# Side-chain requirements of a minibinder for hydrogenase 2 maturation protease

A site built mostly from leucine, methionine, proline and phenylalanine, with glutamates and glycines among them, poses a mixed chemical problem. A binder has to cover nonpolar surface while accommodating nearby charges and backbone groups. The site studied here belonged to hydrogenase 2 maturation protease from Planctomycetota, and the binder was a 75-residue miniprotein. All structures and outcomes were computed, and none was measured.

Target sequence: MKLTVLGIGNILMRDDGVGVRLMEAVRDSRDWGGDQVEFVDGGAGGLGLMPIIESARRLLVLDAADMGLEAGEVRTIAPEQVANSSEGRISLHDAPFIETWRLCRQFFTAPPATLLAIQAADVNYGRDLSPALAGRMTDLTRTAREIVEAMLAEPERLAQPSPPDADTRTDP

Starting binder: SKYIEALIKNVNIGYLKRYPLKTKEEVEFYIRFFSRYLEKLEKELEEDPDDEEAFELAEEKKEILKELREELKKY

Co-folded model of the target and the binder:
């Protein structure tokens, strides 16, 4: 099974780059072998994400978010669950992956995807993560590595789609 | 949503000349993507043939596809 770990964000804007930084940290945390997992820098997003999304067999996306949480807290999200609705509980008011992924679904079958959203503290200009997020990078790396390992350990029957939408998309 | 759709509407021949297509696979992807977008625009024009915006977008995407197909010949 192939897994694509996609880091998104602008590394020139402090915590907005955490998705890319975390992807790099997970990639460098162990020897992943030759052909099970790839680690991709998606930059700040945009049209360049579409070929990556279309070609992937399964996605884990690492991206900063403003979820109203303490800095460095994470949520695992199915992209289908990020809607402008009261049921979401998570407001991703600057989540270019989600918008690109929705667009991709209008034109081709998107792969199963999981978003690991990381609460940002400071997205002002600067190359370094905020002290709050930098202090959490070891725990974030362990969490993300364990998710990658779990996804790689799942059998091919897990090419199941994202959580079923029919039963869980009832409007409030 | 509207942001990404606005971005796609603004892709034109000038943008593609500045956008560095690195691989054959990228060129093939964009041919598939813009072909499907053109089909959508052509369907909209069947329903409303006087839609000037859809017509202009469709003509632009035909030119983009021509450029992409020429680029594909380099591989």
């Amino acid at each position: 099974m192939k897994l694509t770990v996609l880091g998104i964000g602008n590394i020139l804007m402090r915590d907005d780059g955490v998705g890319v930084r975390l992807m790099e940290a997970v990639r460098d945390s162990r020897d992943w072998g030759g052909d099970q997992v790839e680690f991709v820098d998606g930059g700040a997003g945009g049209l360049g994400l579409m070929p990556i999304i279309e070609s992937a067999r399964r996605l884990l996306v690492l991206d900063a978010a403003d979820m109203g949480l303490e800095a460095g807290e994470v949520r695992t999200i199915a992209p289908e669950q990020v809607a402008n609705s009261s049921e979401g509980r998570i407001s991703l008011h600057d989540a270019p992956f989600i918008e690109t992924w929705r667009l991709c679904r209008q034109f081709f079958t998107a792969p199963p995807a999981t978003l690991l959203a990381i609460q940002a503290a400071d997205v002002n200009y600067g190359r370094d993560l905020s002290p709050a997020l930098a202090g959490r990078m070891t725990d974030l790396t362990r969490t993300a590595r364990e998710i990658v390992e779990a996804m790689l350990a799942e059998p091919e029957r897990l090419a199941q789609p994202s959580p079923p939408d029919a039963d869980t998309r009832t409007d409030p | 949503s509207k942001y990404i759709e606005a971005l796609i509407k603004n892709v034109n021949i000038g943008y593609l000349k500045r956008y560095p297509l690195k691989t054959k696979e990228e060129v093939e992807f964009y041919i598939r993507f813009f072909s499907r977008y053109l089909e959508k625009l052509e369907k909209e024009l069947e329903e409303d043939p006087d839609d000037e915006e859809a017509f202009e977008l469709a003509e632009e995407k035909k030119e983009i596809l021509k450029e992409l197909r020429e680029e594909l010949k380099k591989y």

Each step introduced one mutation into the baseline, meaning the best design up to that point.

## An outer loop and helix 3

The first mutation, D50->N, neutralized a binder loop residue with no steady target contact. Introduced into the baseline, it produced no net change in predicted binding. N50 also stayed off the target, while binder Y3 picked up target E99 and binder V11 picked up target L47. The charge at this position apparently mattered little.

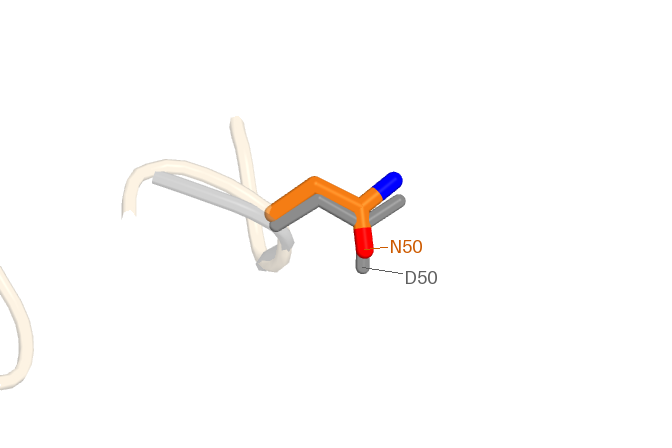
D50->N with the old binder laid onto the new pose, old side chain gray and new orange; target residues, blue in close-ups, are too distant to be drawn. Each close-up shows one of several predicted models, with close polar atoms joined by dashes; a bond that most other predictions lack is treated as absent in the text.

Y37->V shortened a binder helix 3 residue that lay against target F107. When the binder carried it, predicted affinity held steady. Valine still reached F107, and binder F33 and R36 gained target F108, although binder L7 lost target L47. A small nonpolar group seemed sufficient here.

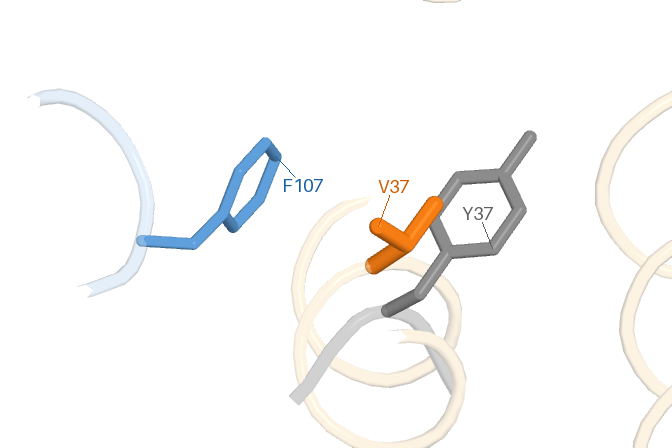
Y37->V beside target F107.

F29->V replaced a binder ring that rested on target M50, P51, E54 and F108. Where this mutation was made, predicted affinity slipped. The variant could not be placed reliably, probably because valine was too short to span those residues.

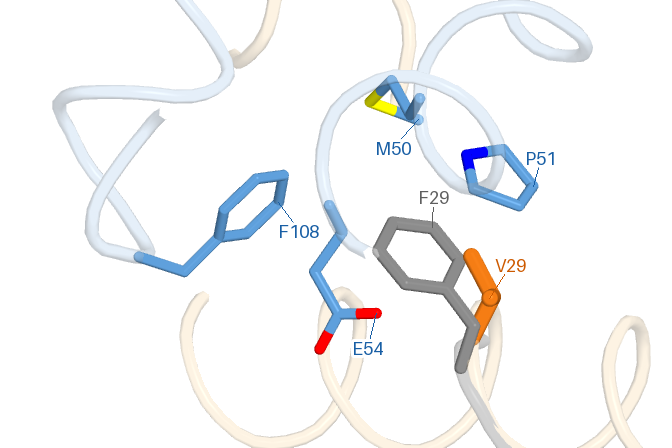
F29->V laid onto the baseline pose, with target M50, P51, E54 and F108.

R32->Y exchanged the binder arginine that formed a salt bridge with target E54. Against the baseline, the variant lost on predicted affinity. Its binding mode was uncertain. Tyrosine can donate a hydrogen bond but carries no positive charge, so loss of the ion pair was the likely cause.

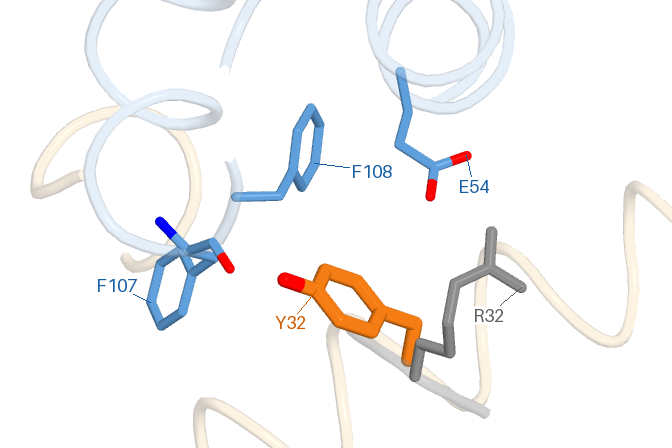
R32->Y laid onto the baseline pose, with target E54, F107 and F108.

Next came R36->H, at a binder residue that lay against target F107 and hydrogen-bonded to its backbone. The mutation produced a loss in predicted binding and left no trustworthy pose. Histidine, shorter and mostly neutral, presumably could not both cover the ring and reach the backbone.

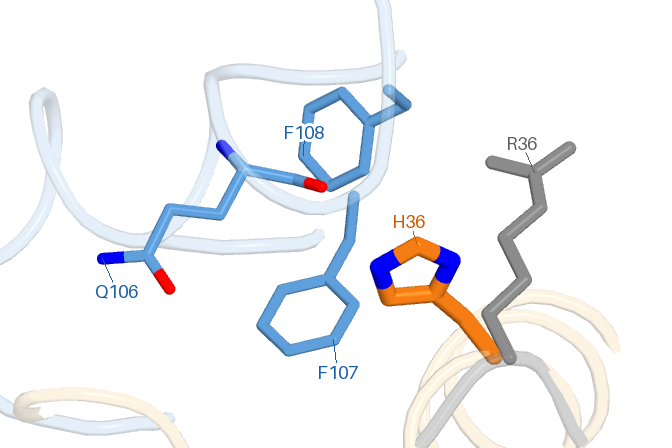
R36->H laid onto the baseline pose, with target Q106, F107 and F108.

Y37->F removed only the hydroxyl from the binder tyrosine touching target F107. With this mutation, modelled affinity stayed level. The ring kept its contact, and binder Y30 gained target M50. Together with the valine result, this suggested that position 37 needed neither a hydroxyl nor an aromatic ring.

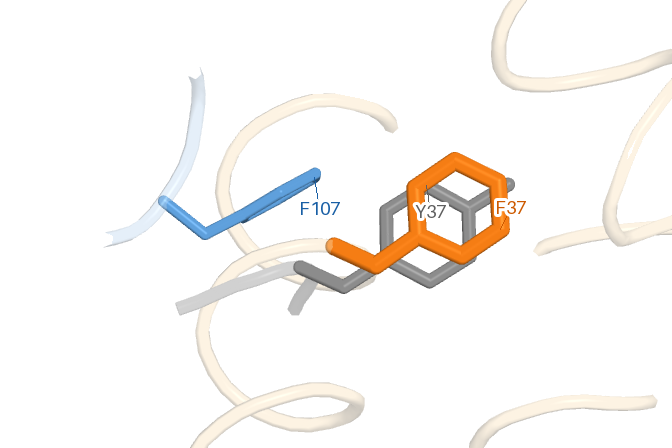
Y37->F beside target F107.

F29->L put a larger aliphatic group than valine in place of the binder ring on target M50, P51, E54 and F108. Where leucine was substituted, predicted affinity dropped. No dependable pose emerged, suggesting that hydrophobic character alone could not replace the ring.

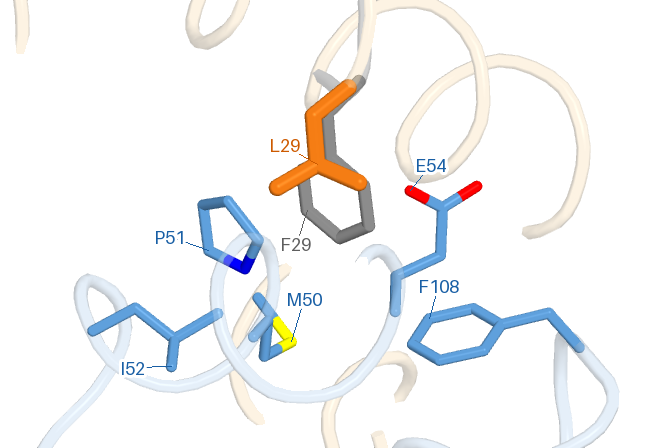
F29->L laid onto the baseline pose, with target M50, P51, I52, E54 and F108.

## Helix 1 and the helix 3 phenylalanines

L7->A trimmed a binder helix 1 residue that packed against target L47. Against the baseline, the variant tied on predicted affinity. Alanine only grazed L47, but binder V11 came into contact with it and may have compensated.

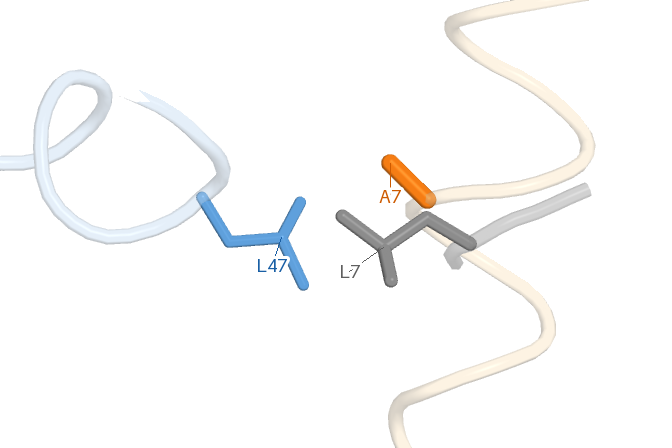
L7->A beside target L47.

E5->A removed a binder carboxylate that made only marginal contact with target Q106. It produced no net change in computed binding. The pose shifted, leaving A5 brushing target E99 and T100. Binder I8 gained target M50, while binder I4 lost target E99 and L103. Helix 1 appeared able to settle in more than one comparable arrangement.

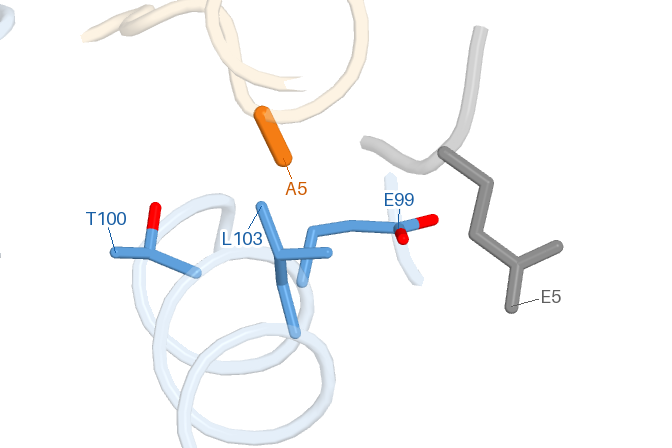
E5->A with the old binder laid onto the new pose, near target E99, T100 and L103.

F29->M placed a long, flexible side chain where the binder phenylalanine met target M50, P51, E54 and F108. When the binder carried methionine, predicted affinity fell, and the pose was unreliable. Valine, leucine and methionine all lack a broad, flat, rigid face, which was plausibly what this patch required.

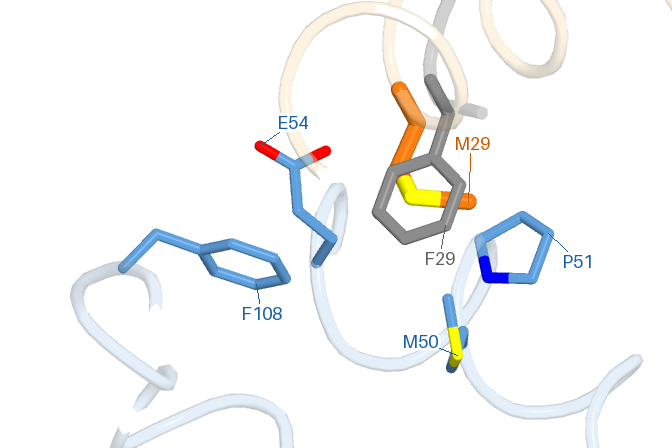
F29->M with target M50, P51, E54 and F108.

F33->Y added a hydroxyl to the binder ring that contacted target M50 and F107. Where it was made, modelled affinity declined. The complex could not be modelled with confidence. The hydroxyl may have crowded a snug nonpolar space or been buried without a partner.

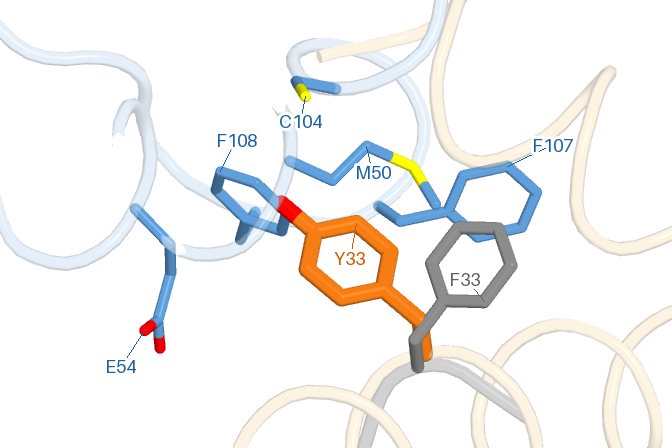
F33->Y laid onto the baseline pose, with target M50, E54, C104, F107 and F108.

F33->A cut the same binder residue, which bridged target M50 and F107, down to a methyl group. This variant lost to the baseline on predicted affinity and had no well-defined pose. Alanine probably left a cavity, so both substitutions pointed to a space closely matched to phenylalanine.

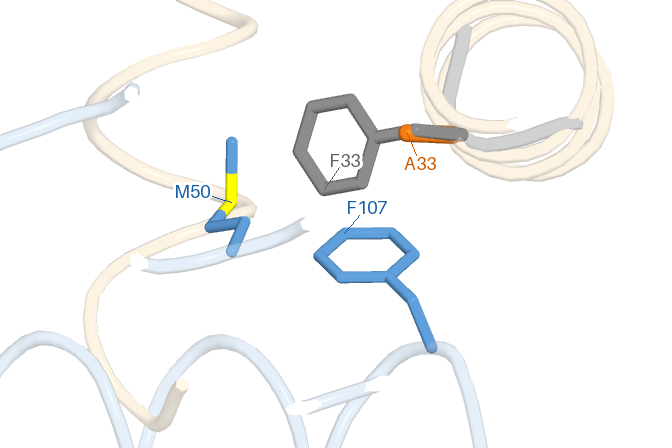
F33->A laid onto the baseline pose, with target M50 and F107.

## Binder loops, helix 2 and the surface around target L47

K2->S replaced a lysine in the binder's N-terminal loop that had no persistent target contact. Introduced into the baseline, it produced a gain in predicted binding and was carried forward. Serine made no steady contact at this step either, so the contacts did not explain the result.

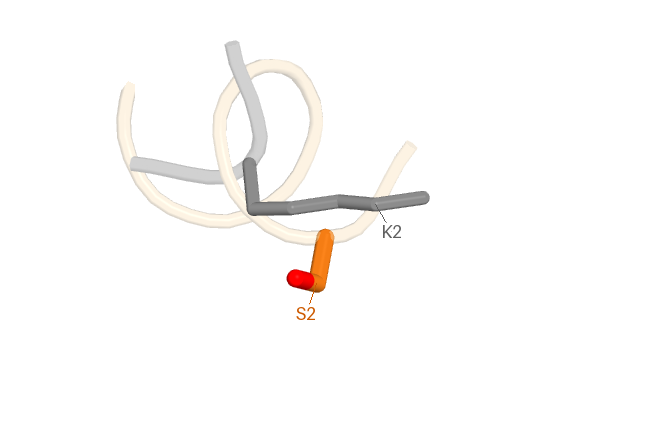
K2->S, with no target residue close enough to be drawn.

P20->D changed a proline in binder helix 2 that did not steadily touch the target. When the binder carried it alongside K2->S, predicted affinity rose sharply, and this design became the baseline. D20 formed a hydrogen bond to the backbone of target G48. Binder I4 also gained target L47, while binder Y30 lost target P51.

Glycine has no side chain to shield its backbone, and a carboxylate is a good acceptor for an exposed amide NH. This bond probably accounted for much of the gain, although removing proline may also have let the binder's backbone adjust.

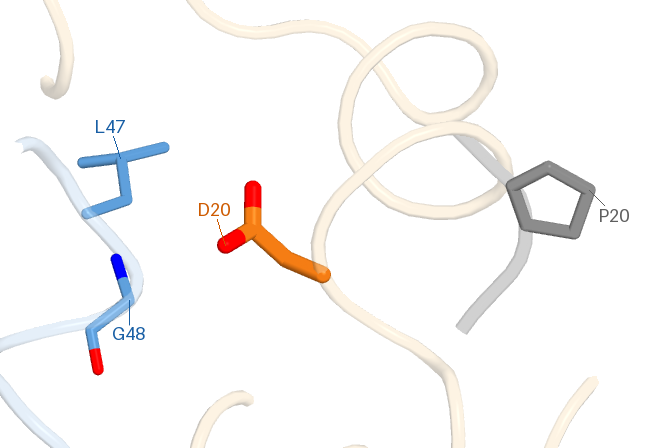
P20->D with the old binder laid onto the new pose, near target L47 and G48.

N12->D added a negative charge at a binder loop position without steady target contact. Where it was made, predicted affinity was preserved, and the baseline kept N12. D12 found no lasting partner, suggesting that the benefit of D20 came from its placement more than from extra negative charge.

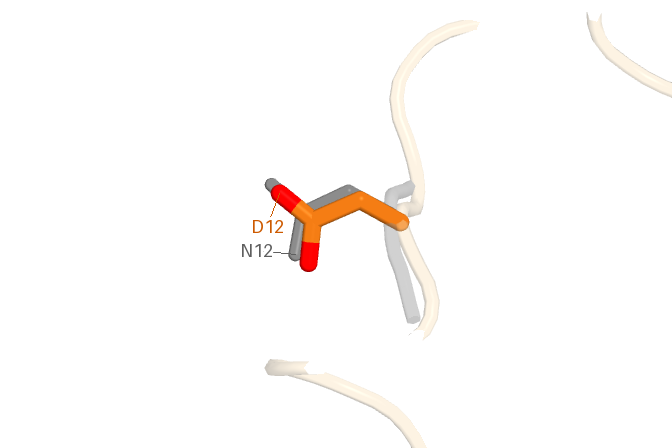
N12->D, with no target residue close enough to be drawn.

Y30->M replaced the binder helix 3 tyrosine that lay against target L47 and hydrogen-bonded to its backbone. Against the baseline, the variant lost heavily on predicted affinity and could not be docked with confidence. Methionine removed the hydroxyl and the ring together. The missing hydrogen bond was a likely cause, but this mutation could not separate it from altered packing.

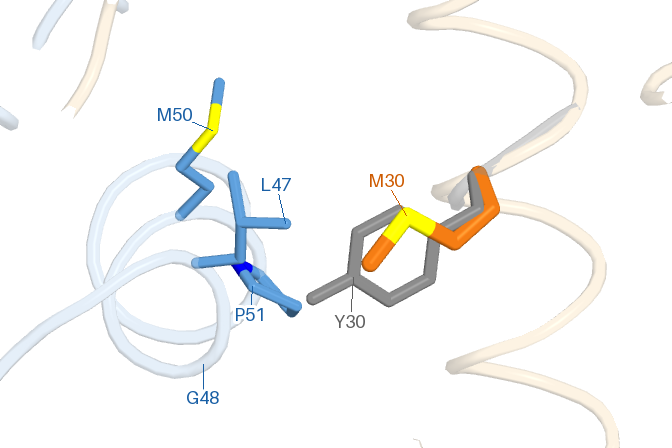
Y30->M with target L47, G48, M50 and P51.

## The complete interface

The best design carried K2->S and P20->D. It was predicted to bind far better than the starting binder, and its interface was modelled with confidence. In that complex, binder S2 did touch target E99.

Final binder: SSYIEALIKNVNIGYLKRYDLKTKEEVEFYIRFFSRYLEKLEKELEEDPDDEEAFELAEEKKEILKELREELKKY

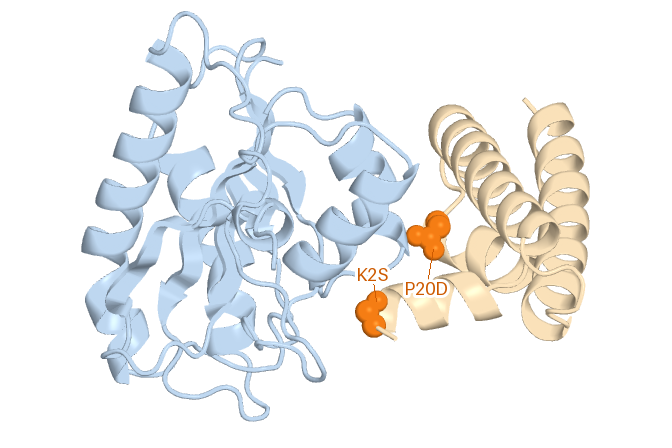
The whole final complex, with the target pale blue, the binder pale orange and the side chains that differ from the start as orange spheres.

The predictions favored a nonpolar center with precisely placed polar groups around it. At the center, they favored phenylalanine at binder position 29, over target M50, P51, E54 and F108, and at position 33, against target M50, L103, F107 and F108. Around these rings, they favored binder R32 paired with target E54 and binder side chains able to reach the target backbone: D20 to G48, Y30 to L47 and R36 to F107.

Binder I4, L7, I8, V11 and Y15 supplied further packing across target L47, M50 and L103, although only L7 among them was varied. Serine was preferred to lysine at binder position 2, while positions 5, 7, 12, 37 and 50 tolerated the substitutions tried. The predictions argued against aliphatic replacements for binder F29, against shrinking F33 or giving it a hydroxyl, and against giving up the salt bridge or the backbone hydrogen bonds.